What makes a better minibinder for an AsnC/Lrp protein

The target is a transcription regulator AsnC/Lrp ligand binding domain-containing protein from candidate division MSBL1.

Target sequence: MLAEALILVIADVGSMRNVFEEIESLPMMREASMLAGFYDIMAIGESDKWSEIMDTLIEKIRSIEGVKETTTHIFIE

Starting minibinder sequence: MSKNYSKEEKKEILKSFLRTLWAKNIEIAKKGGKEKPYSNDEIIEQVKKILKSRLKSLSPEELLKLAVEANNEVVKELQ

A model of the two together, with the target as the first chain:
């Protein structure tokens, strides 16, 4: 079973490029793009293990210097 | 192994993200500060950009139409 997460990120003012580059380099990352609007970055992560997304990927993103908030949507199937 | 979504499933995906965006928008409105809440059109444009790649089987016109429908339904749910 392949789990897929769409993660929406708000970054500190002036940090968006650095945050984007760190997200882009993470394992499990399939896609990342910069957005305009309430959220700054959209990232899509993918793993065959639910726990890697929840316990590892999301925690790594939240730990990046300059990340203010994350919101995650999970797709299973 | 990507799933082919029905039109109804695509609308439910759109509504899920619209609920997230509207929850944030309502927080802005409740604060009553200088920051203005986003309009309906702005919320619709944001959700389209977030989901463009996942719903890429829809043409831009189809995505807009479905996003408007989804937004109308979410707005009704919120009040």
């Amino acid at each position: 079973m392949l789990a897929e997460a769409l993660i929406l990120v708000i970054a500190d003012v002036g940090s968006m490029r650095n945050v984007f580059e760190e997200i882009e380099s993470l394992p499990m990352m399939r896609e990342a793009s910069m957005l305009a609007g309430f959220y700054d970055i959209m990232a899509i992560g993918e793993s065959d293990k639910w726990s890697e997304i929840m316990d590892t990927l999301i925690e790594k993103i939240r730990s990046i210097e300059g990340v203010k908030e994350t919101t995650t949507h999970i797709f299973i199937e | 192994m990507s799933k082919n979504y029905s039109k109804e499933e695509k609308k439910e995906i759109l509504k899920s993200f619209l609920r997230t965006l509207w929850a944030k928008n309502i927080e802005i409105a409740k604060k009553g500060g200088k920051e203005k809440p986003y309009s309906n059109d702005e919320i619709i444009e944001q959700v389209k950009k977030i989901l463009k790649s996942r719903l890429k089987s829809l043409s831009p016109e189809e995505l807009l139409k479905l996003a408007v429908e989804a937004n109308n339904e979410v707005v009704k749910e919120l009040q």

All structures and outcomes here are computed rather than measured, with each change judged by how a model rates the predicted interface.

What happens when the binder takes Lys24 to Asn and Gln46 to Leu? Lys24, in the first helix, rests on target Phe38 and forms a salt bridge with target Glu69. Gln46, in the second helix, touches target Gly37 and hydrogen bonds to the backbone of Phe38.

Prediction: This candidate is predicted to bind far worse and cannot be placed reliably, so the starting design remains the parent sequence. Asn is probably too short to reach Glu69, and a Leu side chain cannot hydrogen bond. Either loss could matter.

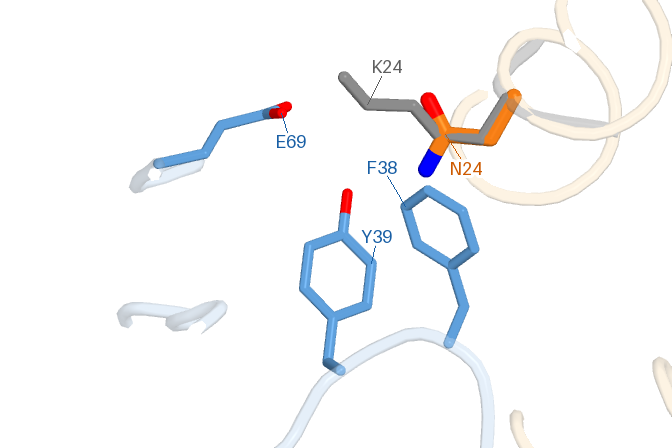
Binder Lys24 to Asn on the parent's pose, with the old side chain gray, the new one orange and target Phe38, Tyr39 and Glu69 blue. Each close-up shows one of several predicted models, with close polar atoms joined by dashes; the text follows the consensus of the predictions, so the two can differ.

What about Phe17 to Leu with Arg54 to Leu? Binder Phe17, in the first helix, lies across the target's strands at Leu6, Leu8, His73 and Phe75. Arg54, in the second, touches target Phe75 and pairs with Glu4, but sits near the target's positive Arg30.

Prediction: The pair is predicted to bind better and enters the parent sequence. Leu17 only grazes the target, while Leu54 keeps the Phe75 contact. Binder Tyr5 now hydrogen bonds to target Glu4 and touches Phe75, and binder Ile50 reaches target Leu35. Relief of charge repulsion may contribute, though neither change is tested alone.

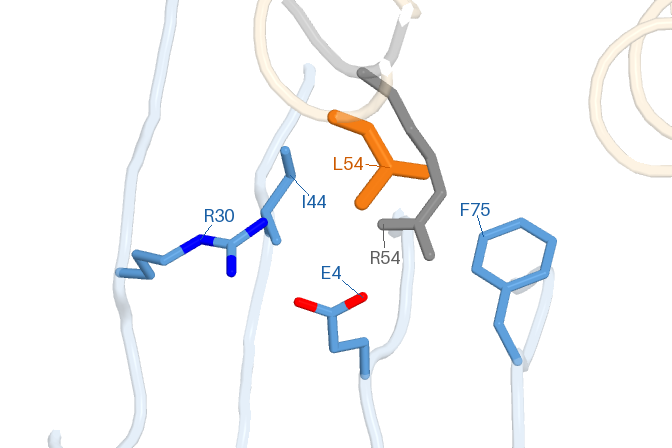
Binder Arg54 to Leu among target Glu4, Arg30, Ile44 and Phe75.

How does the binder respond to Ser16 to Arg, Leu21 to Ala, Ile28 to Lys and Gln46 to Glu? Along the first helix, Ser16 hydrogen bonds to target His73, Leu21 touches target Phe38 and Tyr39, and Ile28 touches Phe38. Gln46 bonds to that residue's backbone.

Prediction: Binding is predicted to be far worse, with no dependable arrangement of the complex. Three changes disturb the surroundings of target Phe38, plausibly by removing nonpolar surface and a hydrogen bond donor.

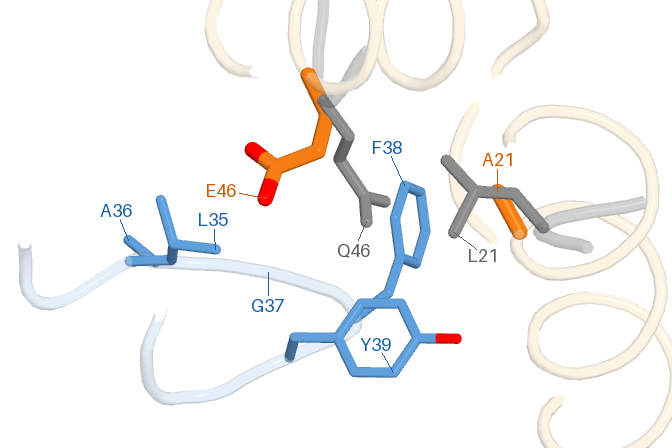
Binder Gln46 to Glu and Leu21 to Ala beside the target loop from Leu35 to Tyr39.

What do Met1 to Ser and Leu21 to Phe do? Met1, at the binder's tip, brushes target Leu2, Glu4 and Arg30, while Leu21 sits against target Phe38 and Tyr39.

Prediction: This candidate is predicted to bind about as well as the parent sequence, which stays. Ser1 makes a backbone hydrogen bond with target Arg30, Phe21 keeps both aromatic neighbors, and binder Leu17 settles onto target Leu6 and His73. The added contacts bring no evident benefit.

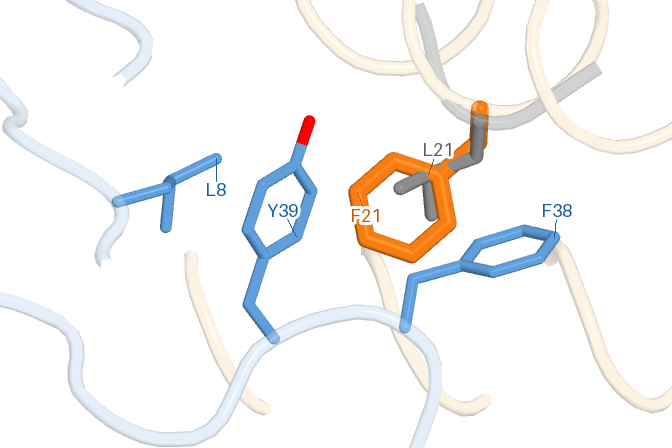
Binder Leu21 to Phe near target Leu8, Phe38 and Tyr39.

What follows from Lys3 to His, Tyr5 to Ile, Thr20 to His and Tyr38 to Asp? In the binder's loops, Lys3 pairs with target Glu77, Tyr5 meets target Glu4 and Phe75, and Tyr38 covers target Gly37 and Phe38. Helical Thr20 touches target Tyr39 and hydrogen bonds to His73.

Prediction: The model finds no convincing placement, and predicted binding is far worse. Losing two aromatic rings could be responsible, as could crowding by His20.

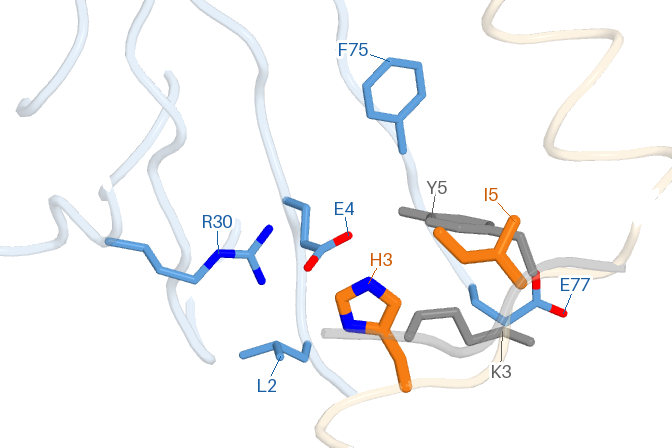
Binder Lys3 to His and Tyr5 to Ile on the parent's pose, near target Glu4, Phe75 and Glu77.

How do Ser2 to Thr, Leu17 to Phe, Ile50 to Arg and Leu54 to Phe fare together? Binder Ser2 and Leu17 make only glancing contacts. Ile50, in the second helix, nestles against target Leu6, Leu8 and Leu35, and Leu54 touches target Phe75.

Prediction: The combination is predicted to bind far worse, and its position on the target is uncertain. Arg50 is a natural suspect, since burying a charge among leucines is costly, but the other changes may share the blame.

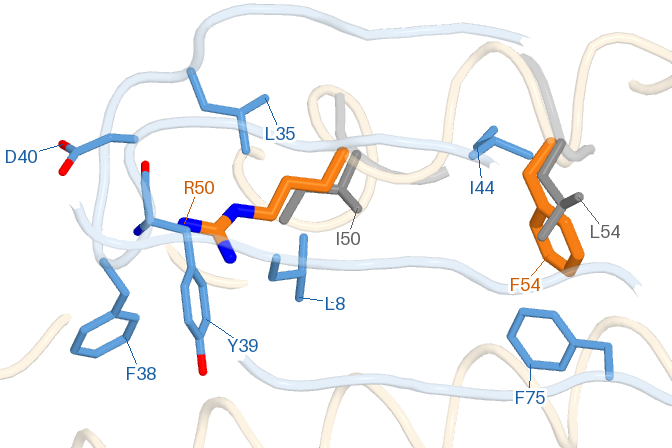
Binder Ile50 to Arg and Leu54 to Phe on the parent's pose, near target Leu8, Leu35, Ile44 and Phe75.

What if the changes are Leu21 to Pro and Ile50 to Met? Binder Leu21 leans on target Phe38 and Tyr39, and Ile50 on the target's leucine patch.

Prediction: Far worse binding is predicted, without a trustworthy pose. Proline lacks the backbone hydrogen a helix needs and may distort the first helix. That leaves the effect of Met50 unknown.

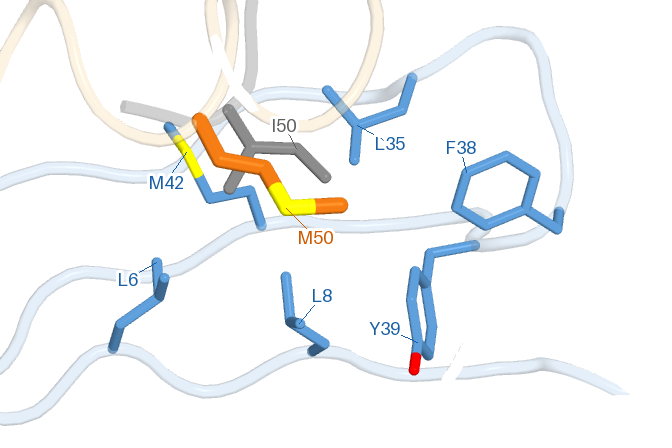
Binder Ile50 to Met facing target Leu6, Leu8, Leu35 and Met42.

Where do Ser16 to Thr and Tyr38 to Asn lead? Binder Ser16 hydrogen bonds to target His73, and binder Tyr38 lies over target Gly37 and Phe38.

Prediction: This candidate is predicted to bind far worse. Thr16 touches His73 without the hydrogen bond, and Asn38 keeps Phe38 but loses Gly37. The missing bond, the thinner cover over the target loop, or both may account for the drop.

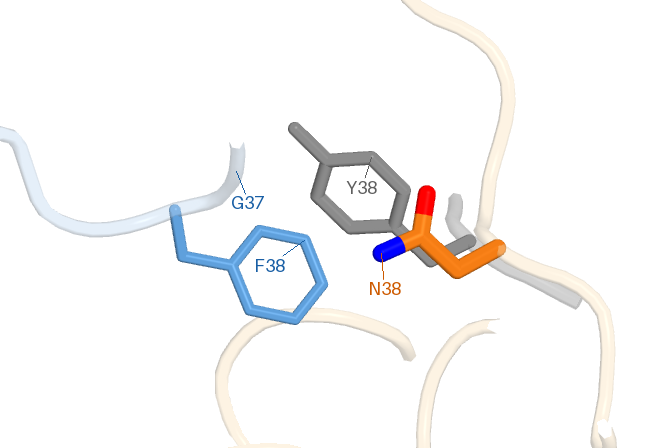
Binder Tyr38 to Asn beside target Gly37 and Phe38.

What comes of Lys3 to Ser, Leu18 to Phe, Leu21 to Phe and Val68 to Thr? Binder Lys3 forms a salt bridge with target Glu77, and Leu21 touches target Phe38 and Tyr39. Leu18 in the first helix and Val68 in the third make no lasting target contact.

Prediction: Better binding is predicted, and all four changes join the parent sequence. Ser3 gives up the salt bridge, while Phe18 and Thr68 stay off the interface. Phe21 meets both target rings, and binder Leu17 closes onto target Leu6 and His73. Those contacts also appear in the earlier Phe21 candidate without a gain, so they do not fully explain this one.

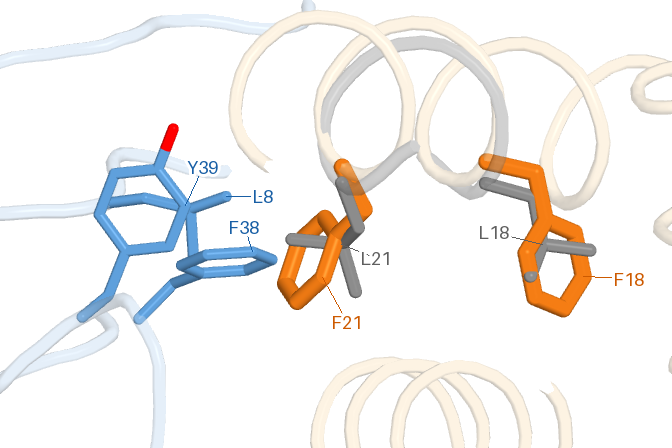
Binder Leu21 to Phe and Leu18 to Phe, with target Leu8, Phe38 and Tyr39.

How about Met1 to Ser with Ile28 to Leu? Binder Met1 now has no consistent partner on the target, and Ile28 rests on target Phe38.

Prediction: This candidate is predicted to bind better and becomes the parent sequence. Ser1 skims target Leu2, Glu4 and Glu77, Leu28 stays on Phe38, and binder Tyr5 adds a contact with Glu77. Leu may suit the helix or the neighboring ring better, but its effect cannot be separated from that of Ser1.

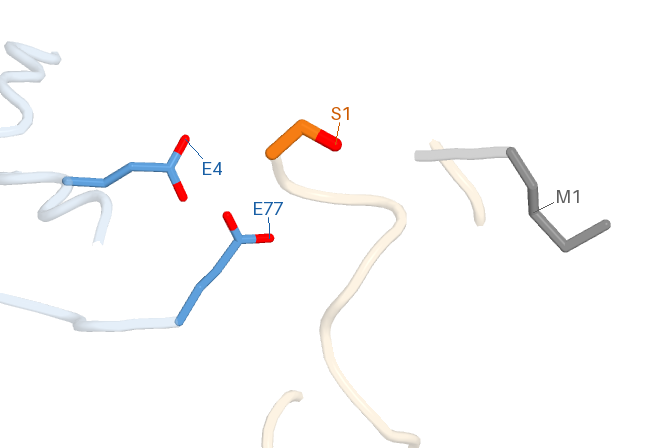
Binder Met1 to Ser near target Glu4 and Glu77, with the old binder overlaid on the new pose.

What is the effect of Asn25 to Tyr and Ile50 to Ala? Binder Asn25, in the first helix, touches target Phe38, while Ile50 meets target Leu6, Leu8 and Leu35.

Prediction: No reliable complex emerges, and the candidate is predicted to bind far worse. Ala probably leaves a gap over the leucines, and Tyr may be too bulky beside Phe38.

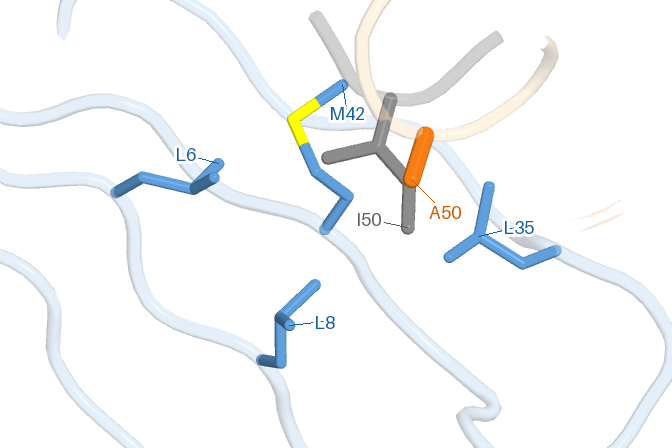
Binder Ile50 to Ala opposite target Leu6, Leu8, Leu35 and Met42.

What happens with Leu54 to Ile and Leu64 to Asp? Binder Leu54 touches target Phe75, whereas Leu64, in the third helix, has no regular target contact.

Prediction: Predicted binding is essentially unchanged, and the parent sequence is kept. Ile54 touches target Ile44 as well as Phe75, binder Ile50 gains target Met42, and binder Gln46 loses target Gly37. Position 54 seems to tolerate a similar aliphatic side chain.

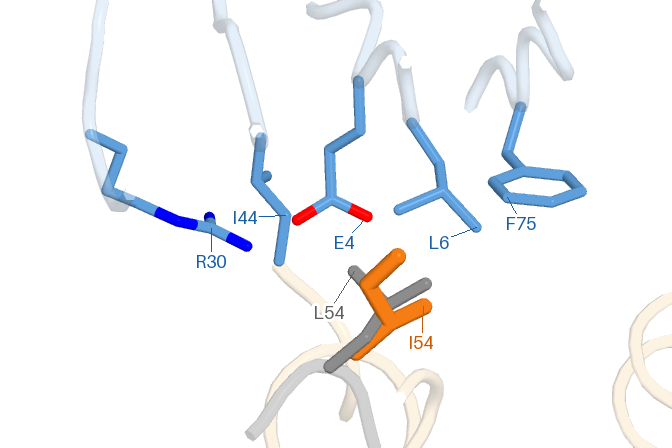
Binder Leu54 to Ile among target Glu4, Leu6, Arg30, Ile44 and Phe75.

How does Leu17 to Phe combine with Leu54 to Pro? Binder Leu17 sits on target Leu6 and His73, and Leu54 on target Phe75.

Prediction: The pair is predicted to bind far worse, with no clear docking position. Proline may strain the second helix. Phe17 is accommodated in the starting design, though it could fit differently in this sequence.

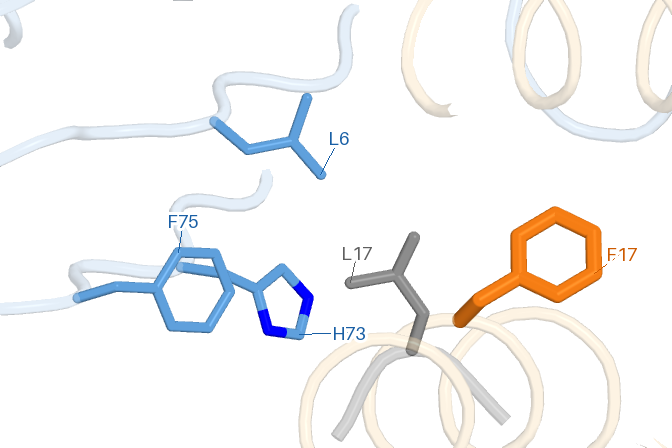
Binder Leu17 to Phe on the parent's pose, against target Leu6, His73 and Phe75.

What about Ile13 to Val, Tyr38 to Arg, Ile50 to Val and Ser53 to Arg? Binder Ile13, in the first helix, touches target Phe75, Tyr38 covers target Gly37 and Phe38, and Ile50 meets the leucine patch. Ser53, in the second helix, hydrogen bonds to target Glu31.

Prediction: This candidate is predicted to bind worse. Both valines keep their partners, Arg53 forms a salt bridge with Glu31, and binder Phe21 and Leu54 reach target Leu8 and Ile44, respectively. However, Arg38 loses Gly37 and binder Tyr5 leaves Phe75. Reduced nonpolar coverage may outweigh the additions.

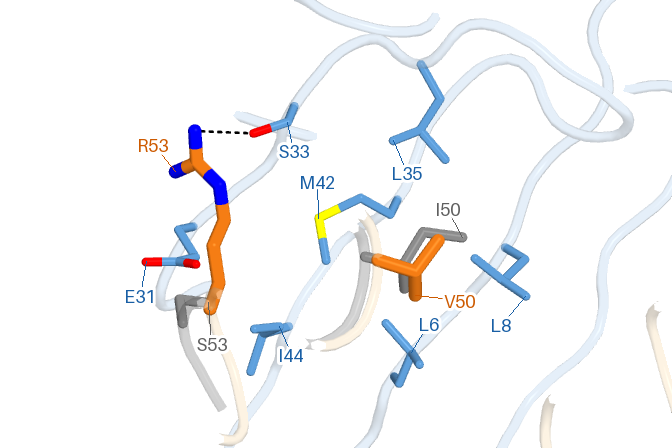
Binder Ile50 to Val and Ser53 to Arg near target Leu6, Leu8, Glu31 and Leu35.

What do Tyr5 to Lys and Leu54 to Phe bring? Binder Tyr5 hydrogen bonds to target Glu4 and lies against Phe75 and Glu77. Leu54 also touches Phe75.

Prediction: Worse binding is predicted. Lys5 makes a salt bridge with Glu4 but drops the other contacts, while Phe54 spreads over target Glu4, Ile44 and Phe75. An exposed charge pair may be a poor substitute for the tyrosine ring, or Phe54 may fit awkwardly.

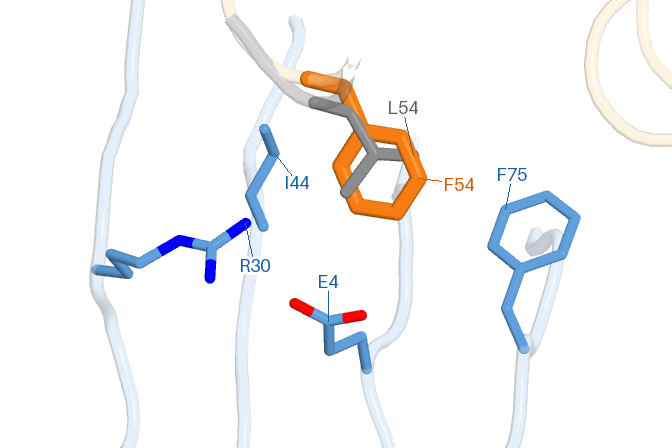
Binder Leu54 to Phe beside target Glu4, Arg30, Ile44 and Phe75.

How do Lys24 to Leu and Leu54 to Pro play out? Binder Lys24 runs along target Phe38 and Tyr39 and pairs with Glu69, while Leu54 rests on target Phe75.

Prediction: This candidate is predicted to bind far worse. Leu24 keeps both rings but loses the salt bridge. Pro54 touches target Ile44 and Phe75, binder Leu51 reaches Phe75, and binder Tyr5 leaves target Glu77. The lost charge and a proline in the helix are both plausible causes.

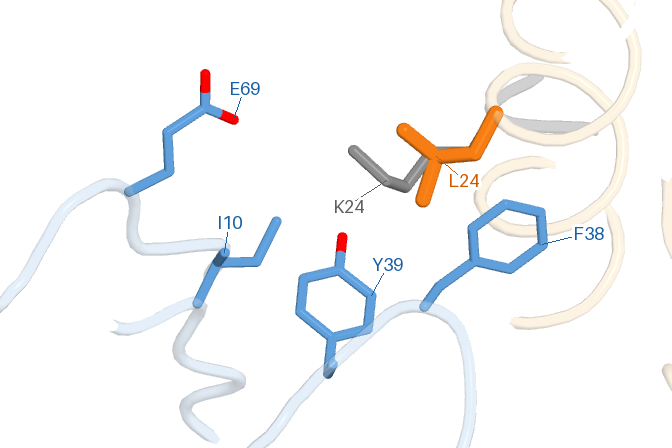
Binder Lys24 to Leu near target Ile10, Phe38, Tyr39 and Glu69.

The best design carries Met1 to Ser, Lys3 to Ser, Phe17 to Leu, Leu18 to Phe, Leu21 to Phe, Ile28 to Leu, Arg54 to Leu and Val68 to Thr. It is predicted to bind far better than the start, with a confidently modelled interface.

Best sequence: SSSNYSKEEKKEILKSLFRTFWAKNIELAKKGGKEKPYSNDEIIEQVKKILKSLLKSLSPEELLKLATEANNEVVKELQ

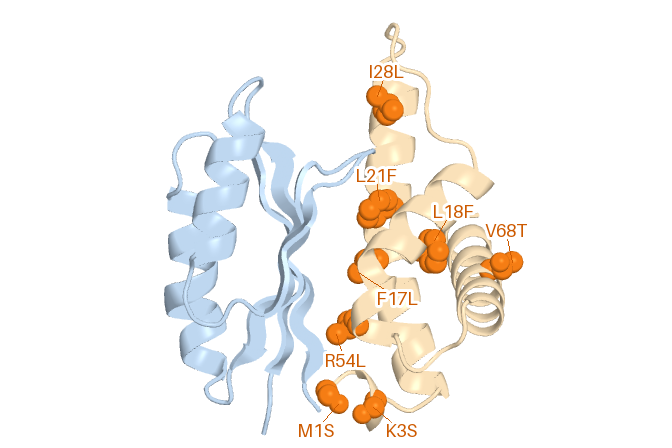
The whole complex, with the target pale blue, the binder pale orange and side chains that differ from the start as orange spheres.

For this target, the predictions favor nonpolar cover over the strands: binder Leu17 and Ile50 on the leucine patch, and Tyr5, Ile13 and Leu or Ile at position 54 around target Phe75. They also favor enclosing target Phe38 with binder Phe21, Asn25, Leu28 and Tyr38. The preferred designs keep specific polar links, from binder Ser16 and Thr20 to target His73, from Lys24 to target Glu69, and from Gln46 to the backbone of target Phe38.

Because the changes come in groups, the warnings are inferences. The predictions disfavor candidates that put proline in the contacting helices, make binder position 50 charged or tiny, replace binder Tyr5 or Tyr38, or give up those polar links.